# Design review of a nanobody against a Microvirga DUF6894 domain-containing protein

Target sequence, possibly one domain of the protein: MRCFFHLVSNHDEIIDNAGIEVQDLESAKAQAQTAIEELRAEIGTEAHDWSGWRLEIVCPLGTLLHSVQLTQSIH

Starting nanobody: QVQLVEYGGGSVQAGGYLRLSCVASGSVSRFAYVGWYRQAPGKERELVASIAGRDDIKYADSVKGRFTISRDNAKNTVYLQMNSLKPEDTAVYYCAAFELIGIITFYWGQGTQVTVSS

The two are predicted to dock like this:
Amino acid sequence: MRCFFHLVSNHDEIIDNAGIEVQDLESAKAQAQTAIEELRAEIGTEAHDWSGWRLEIVCPLGTLLHSVQLTQSIH
Amino acid sequence: QVQLVEYGGGSVQAGGYLRLSCVASGSVSRFAYVGWYRQAPGKERELVASIAGRDDIKYADSVKGRFTISRDNAKNTVYLQMNSLKPEDTAVYYCAAFELIGIITFYWGQGTQVTVSS
């Protein structure tokens, strides 16, 4: 299945126009988690306040399948 | 394919100013994130200023009120205006960006030296 991974906030959206082929929704969720970890590792999501941003998994028809907050700290 | 190149580094006296530019080559419509980082000798790289999305701008506390980040999308260029420079601002300044193309793709510039003498 093809999934798109958009970065979305209340005031802006950054569209993934390419997407990737994944086996199922659980694989798409794993890819989303990997993308967040890479973002944190490369530019430090805590250094730039990504609060209010989320990574959304969307099908080709535009249906929201899953959403993950970029900041996951409970502390 | 995408390359970032920093311009505008150099040596100035304390209280001076510099304007850095980061020029992107390649075919990109808009970066999801652009930022300036700096690294002084013996220190870790630190965020200076960034733009996420259209207008989500952040500054390090140490540069607030003195530095201004801006972007000219028509020229694929990001600027850092540095005013009231201090010796503590001496570092190599790096431009960084990422885009969404099925996954997150990161780009880093080679860096430009800024030296502020008292």

The site combined a helical surface of the target (Ala35, Leu39, Glu42, Ile43), a strand (Phe5 to Leu7) and loops spanning His11 to Asp16 and Ala47 to Trp53. The nanobody's CDR3 lay across the strand and helical surface, CDR1 and CDR2 mainly met the loops, and framework residues reached target Glu42, Ile43 and Ala47. Numbering is sequential along each chain and follows no antibody scheme.

All structures and binding effects described here were predicted by computation, not measured in a laboratory.

## p.Leu100Met

In the starting nanobody, CDR3 Leu100 rested against target His6, Leu7, Ile14 and Asp16. Replacing it with methionine was predicted to boost binding, and the edit was carried forward. Met100 exchanged His6 for target Phe5, while binder Ile103 gained contact with target Ile20. The flexible, unbranched chain may have settled more easily along the strand.

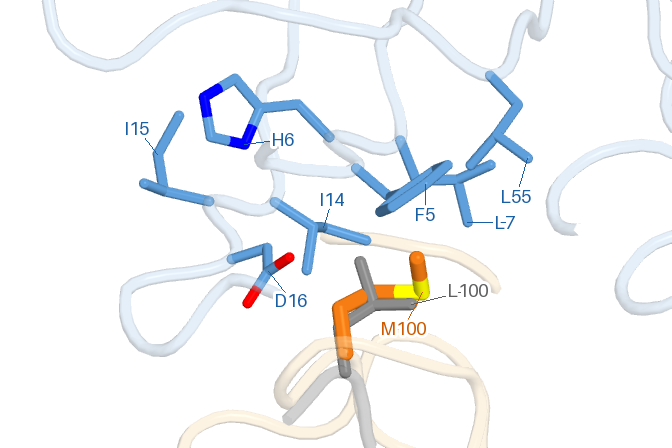
The p.Leu100Met edit, with the old side chain in gray, the new in orange and target residues including Phe5, Leu7 and Ile14 in blue. These views use one predicted model apiece and draw its polar contacts as dashes; the text counts only contacts that most of the models share.

## p.Ala52Ser

Ala52 in CDR2 sat among target His48, Trp50 and Trp53. Serine was computed to be strongly unfavorable relative to the best design so far and was dropped. It hydrogen-bonded to His48 and still touched Trp50, but lost Trp53. Burying a hydroxyl among aromatic rings probably cost more than the new bond returned.

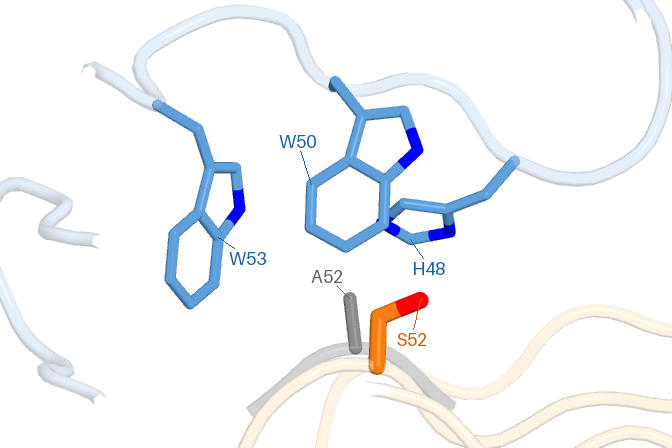
The p.Ala52Ser edit beside target His48, Trp50 and Trp53.

## p.Arg30Asn + p.Ala32Glu + p.Met100Lys

In CDR1, Arg30 formed a salt bridge with target Asp12 and a hydrogen bond to the Glu13 backbone, and Ala32 touched target Ile14. CDR3 Met100 contacted target Phe5, Leu7, Ile14 and Asp16. This candidate was predicted to destabilize the complex severely and was discarded. No reliable binding geometry emerged. Placing charges against nonpolar residues and removing the salt bridge are plausible causes, but their effects could not be separated.

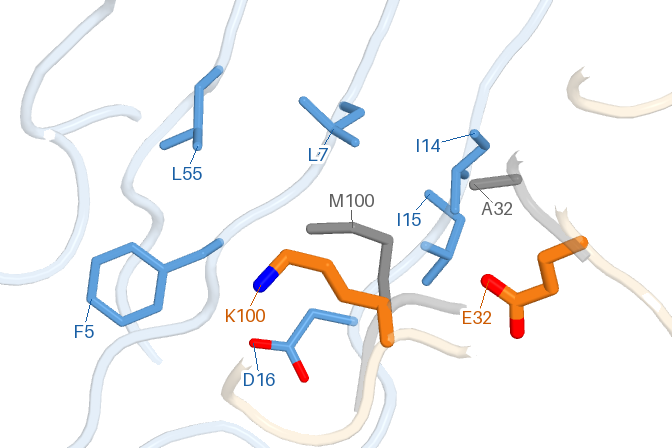
The p.Met100Lys and p.Ala32Glu edits with target Phe5, Leu7, Ile14 and Asp16.

## p.Met100Leu + p.Gly102Leu + p.Ile104Phe

Within CDR3, Met100 lay on the target patch around Leu7 and Ile14, the Gly102 backbone hydrogen-bonded to target Asp16, and Ile104 met target Ala35 and Leu39. Together the edits were predicted to diminish binding greatly, and they were set aside. The nanobody could not be placed with confidence. Added bulk may have crowded the loop, though no single edit can be blamed.

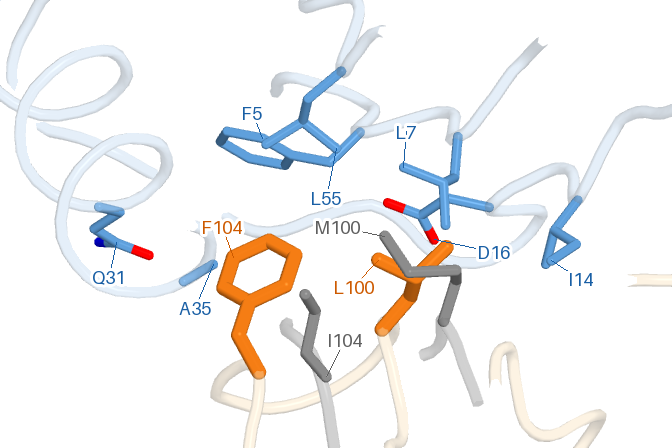
The p.Met100Leu and p.Ile104Phe edits with target Leu7, Ile14, Gln31 and Ala35.

## p.Ser50Glu + p.Gly53Tyr + p.Phe106Tyr

In CDR2, Ser50 hydrogen-bonded to target His48, and Gly53 grazed target Asp12, Ile14 and Trp53. CDR3 Phe106 covered target Glu38, Leu39, Glu42 and Ile43. The combination, computed to be highly unfavorable, was not kept. Glu50 preserved the His48 bond, and Tyr106 bonded to the Leu39 backbone but left Ile43. Binder Tyr33 and Ala52 lost their contact with His48, and Tyr33 also lost target Trp50, suggesting a disturbed fit along that loop.

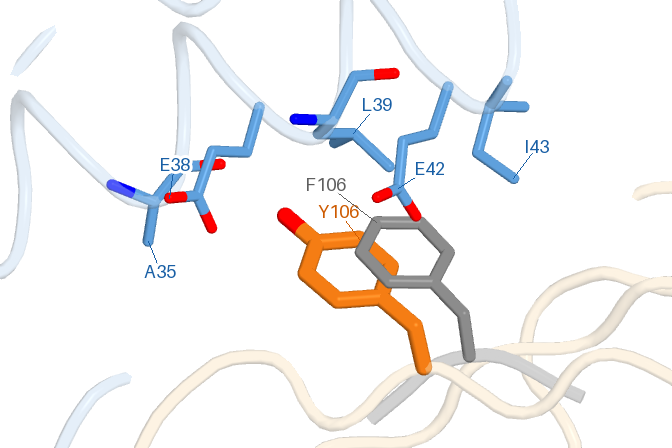
The p.Phe106Tyr edit against target Glu38, Leu39, Glu42 and Ile43.

## p.Ile101Thr

CDR3 Ile101 only skimmed target Asp16 and Ala18. Threonine left predicted binding essentially unchanged, so isoleucine stayed. Thr101 brushed the same residues and target Gly19, while binder Ile103 eased away from target Ile20. Position 101 seemed too peripheral for this change in polarity to matter.

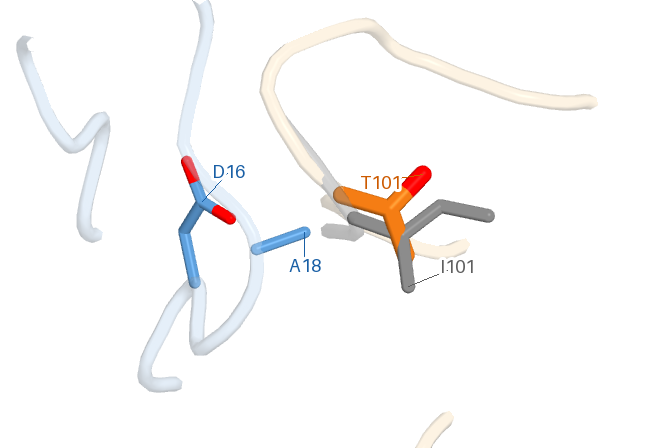
The p.Ile101Thr edit near target Asp16 and Ala18.

## p.Gly102Arg

Gly102 in CDR3 used its backbone to hydrogen-bond to target Asp16. Arginine was predicted to destabilize the complex and was not adopted. It found no lasting partner, and the nanobody shifted. Some contacts formed, but binder Ala32 left target Ile14, binder Tyr33 left target Trp50, and framework Tyr37 lost its bond to the target Ile43 backbone. That displacement probably contributed to the cost.

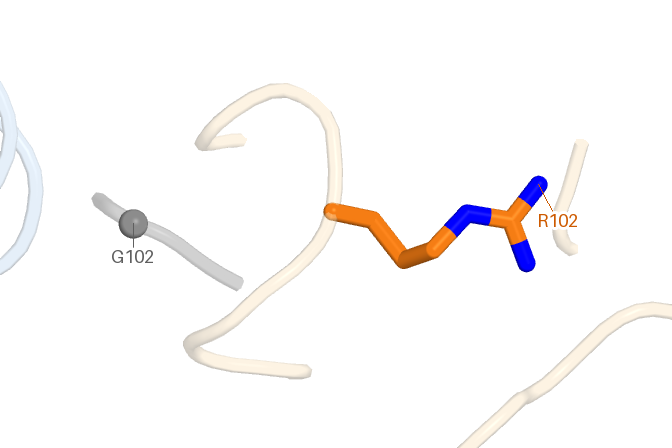
The p.Gly102Arg edit, with the old binder laid onto the new pose and no target residue close enough to draw.

## p.Ser50Ile

CDR2 Ser50 made a hydrogen bond to target His48. With isoleucine there, binding was predicted to diminish, and serine was retained. Ile50 had no persistent target contact, binder Tyr33 lost His48, and binder Ala52 lost target Trp50. The larger nonpolar side chain could not replace the bond and may have unsettled its neighbors.

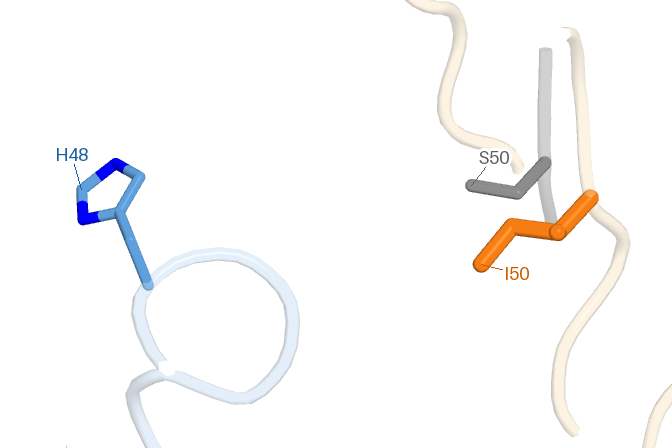
The p.Ser50Ile edit beside target His48.

## p.Ala32Val

Ala32 in CDR1 leaned on target Ile14. The change to valine was computed to be very unfavorable and was abandoned. Val32 kept Ile14 and also reached target Leu7, so the contacts do not explain the result. The space may have been too tight for a branched side chain.

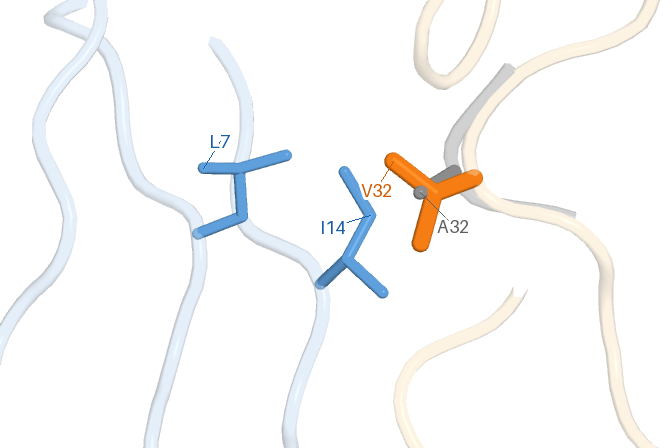
The p.Ala32Val edit with target Leu7 and Ile14.

## p.Lys58Glu

CDR2 Lys58 lay against target His48. Reversing its charge was predicted to stabilize the complex, and Glu58 joined Met100 in the best design so far. The glutamate kept His48, touched target Asp49 and hydrogen-bonded to that residue's backbone. These gains apparently outweighed any repulsion from the nearby negative charge of Asp49.

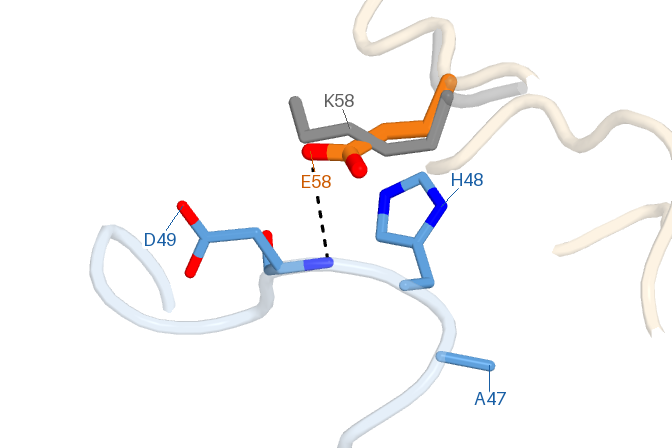
The p.Lys58Glu edit with target Ala47, His48 and Asp49.

## p.Ile103Leu

CDR3 Ile103 made only glancing contact with target Ile20 and Gln31. Leucine was computed to be about neutral and was not carried forward. It settled against target Phe5 and Ile20, and framework Arg45 gained a bond to the target Glu42 backbone. The two similar nonpolar side chains seemed interchangeable here, despite the extra contacts.

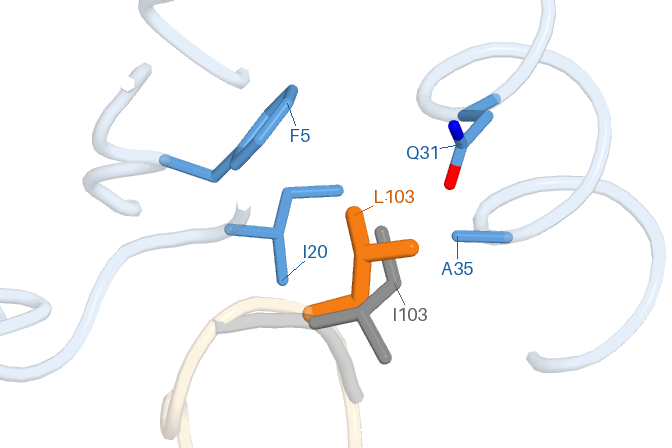
The p.Ile103Leu edit among target Phe5, Ile20, Gln31 and Ala35.

## p.Gly102Lys

CDR3 Gly102 still held its backbone hydrogen bond to target Asp16. Lysine was predicted to boost binding and was kept alongside Glu58 and Met100. Lys102 gave up that bond and merely brushed target Ile20. Binder Ile103 gained target Phe5 and Ala32, while Met100 left Phe5.

The benefit may have come from a reseating of CDR3. Positive charge alone is a poor explanation, since arginine had been unfavorable here, although that candidate lacked Glu58.

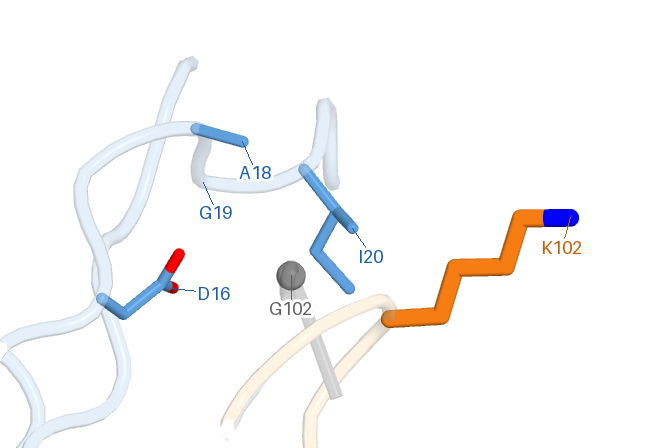
The p.Gly102Lys edit near target Asp16, Ala18, Gly19 and Ile20.

## p.Met100Tyr

CDR3 Met100 now touched target Leu7, Ile14 and Asp16. Tyrosine was predicted to diminish binding sharply, so methionine remained. Tyr100 bonded to the target Phe5 backbone and lay along the strand, but left Asp16. Binder Phe98 lost target Ile43, binder Ile103 lost target Ala32, and framework Leu47 lost target His48. The rigid ring probably made room for itself at the expense of the wider interface.

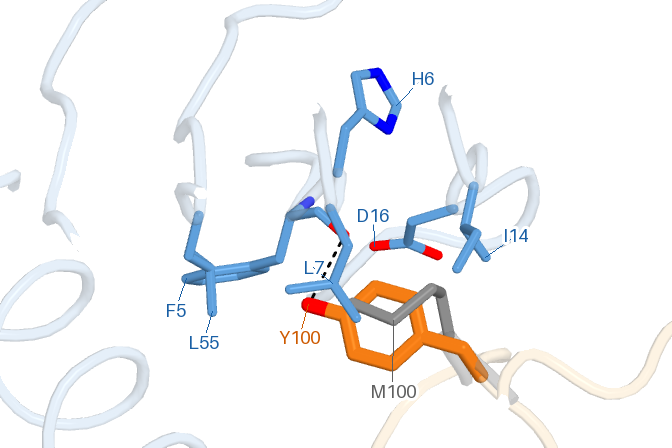
The p.Met100Tyr edit with target Phe5, His6, Leu7 and Ile14.

## p.Ala52Ile

CDR2 Ala52 faced the rings of target His48, Trp50 and Trp53. Isoleucine made no appreciable difference to predicted binding, and alanine stayed. Ile52 met the same rings, and binder Asp56 gained hydrogen bonding to His48 as binder Tyr33 lost contact with it. Taken with the serine result, this suggested that nonpolar character mattered more here than small size.

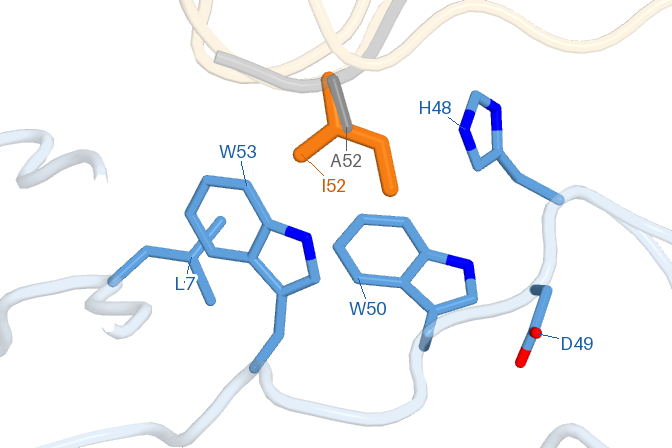
The p.Ala52Ile edit beside target His48, Trp50 and Trp53.

## p.Ile103Phe

By this point CDR3 Ile103 was nestled among target Phe5, Ile20, Gln31, Ala32 and Ala35. Phenylalanine was predicted to destabilize the complex greatly and was rejected. Phe103 held no stable contact, binder Met100 lost target Asp16, and binder Asp55 came near the similarly charged target Asp12. The pocket probably could not accommodate the ring.

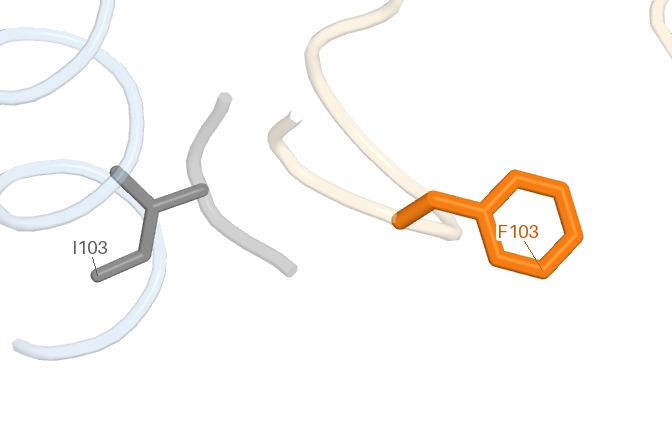
The p.Ile103Phe edit, with the old binder overlaid on the new pose and no target residue near enough to show.

## p.Ala52Met + p.Gly53Pro + p.Ile103Leu

In CDR2, Ala52 touched target His48, Trp50 and Trp53, and Gly53 lightly met target Asp12, Ile14 and Trp53. CDR3 Ile103 occupied the pocket by target Phe5 and Ile20. Computed to be strongly unfavorable, this candidate went no further. Its placement was too uncertain for contacts to be read. Proline may have distorted CDR2, but it was never tried alone, and Leu103 had been neutral only before Lys102 was introduced.

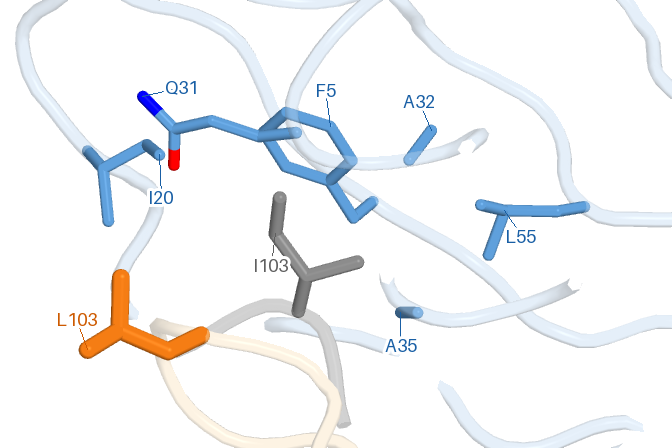
The p.Ile103Leu edit with target Phe5, Ile20, Gln31, Ala32 and Ala35.

## p.Ala52Ile + p.Met100Leu + p.Phe106Val

CDR2 Ala52 contacted target His48, Trp50 and Trp53. In CDR3, Met100 met target Leu7, Ile14 and Asp16, and Phe106 spanned target Glu38, Leu39, Glu42 and Ile43. The combination was computed to be favorable, and all three edits were kept.

Ile52 retained its aromatic partners, Leu100 added target His6, and Val106 touched only Glu42. Binder Trp108 reached Ile43 and binder Asp56 bonded to His48, while binder Tyr33 and Leu47 lost His48. The smaller valine may have let Trp108 approach the helix. Still, no edit can take sole credit: Val106 was never isolated, Ile52 alone had been neutral, and methionine had earlier been preferred to leucine.

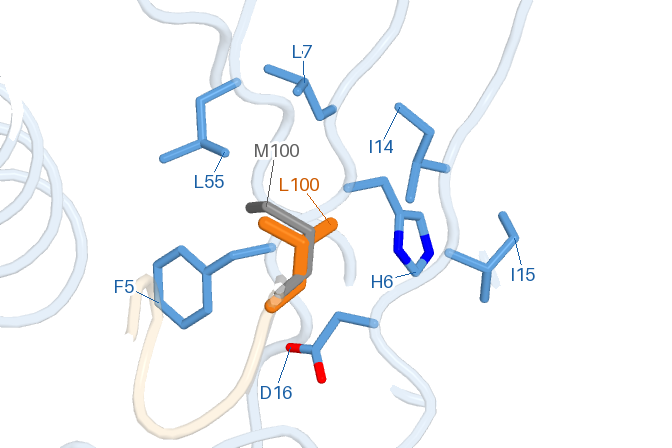
The p.Met100Leu edit with target His6, Leu7, Ile14 and Asp16.

## The resulting design and what the target wants

The best design overall carried p.Ala52Ile + p.Lys58Glu + p.Gly102Lys + p.Phe106Val, with position 100 back at its original leucine. It was predicted to bind far better than the starting nanobody, and its interface was modelled with confidence.

Final nanobody: QVQLVEYGGGSVQAGGYLRLSCVASGSVSRFAYVGWYRQAPGKERELVASIIGRDDIEYADSVKGRFTISRDNAKNTVYLQMNSLKPEDTAVYYCAAFELIKIITVYWGQGTQVTVSS

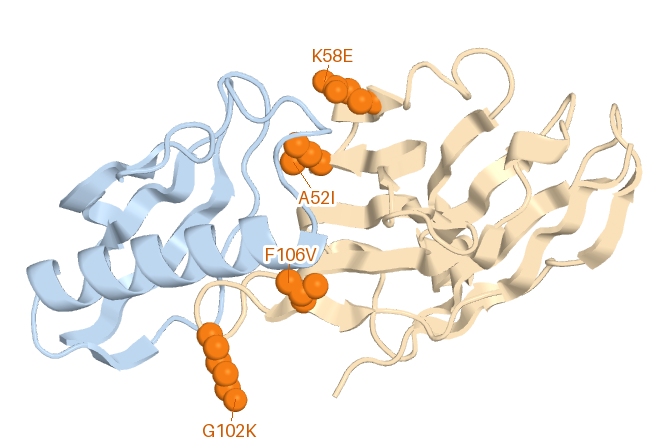
The whole final complex, with the target in pale blue, the binder in pale orange and side chains that differ from the start as orange spheres.

The predictions favored a nonpolar CDR3 face, formed by Phe98, Leu100, Ile103 and Ile104, over target Phe5, Leu7, Ile14, Ile20, Ala35 and Leu39. Methionine or leucine suited binder position 100, and an aliphatic side chain suited 103. Lysine was preferred at 102, and valine was accepted at 106 in combination. Framework Tyr37, Arg45 and Trp108 held target Glu42 and Ile43, although these binder residues, like Phe98, were never varied.

Around target His48 to Trp53, the predictions favored a binder with a hydrogen-bonding serine at 50, alanine or isoleucine at 52, and glutamate at 58 reaching the target backbone. The unedited binder residues Arg54 and Asp56 added polar links, the former to target His11 and Asp12 and the latter to target His48 and Trp53.

The single edits argued against aromatic rings at binder positions 100 and 103, valine at 32, isoleucine at 50, serine at 52 and arginine at 102. An extra contact or hydrogen bond at the edited residue was a poor guide by itself, because several candidates gained one while predicted binding fell sharply.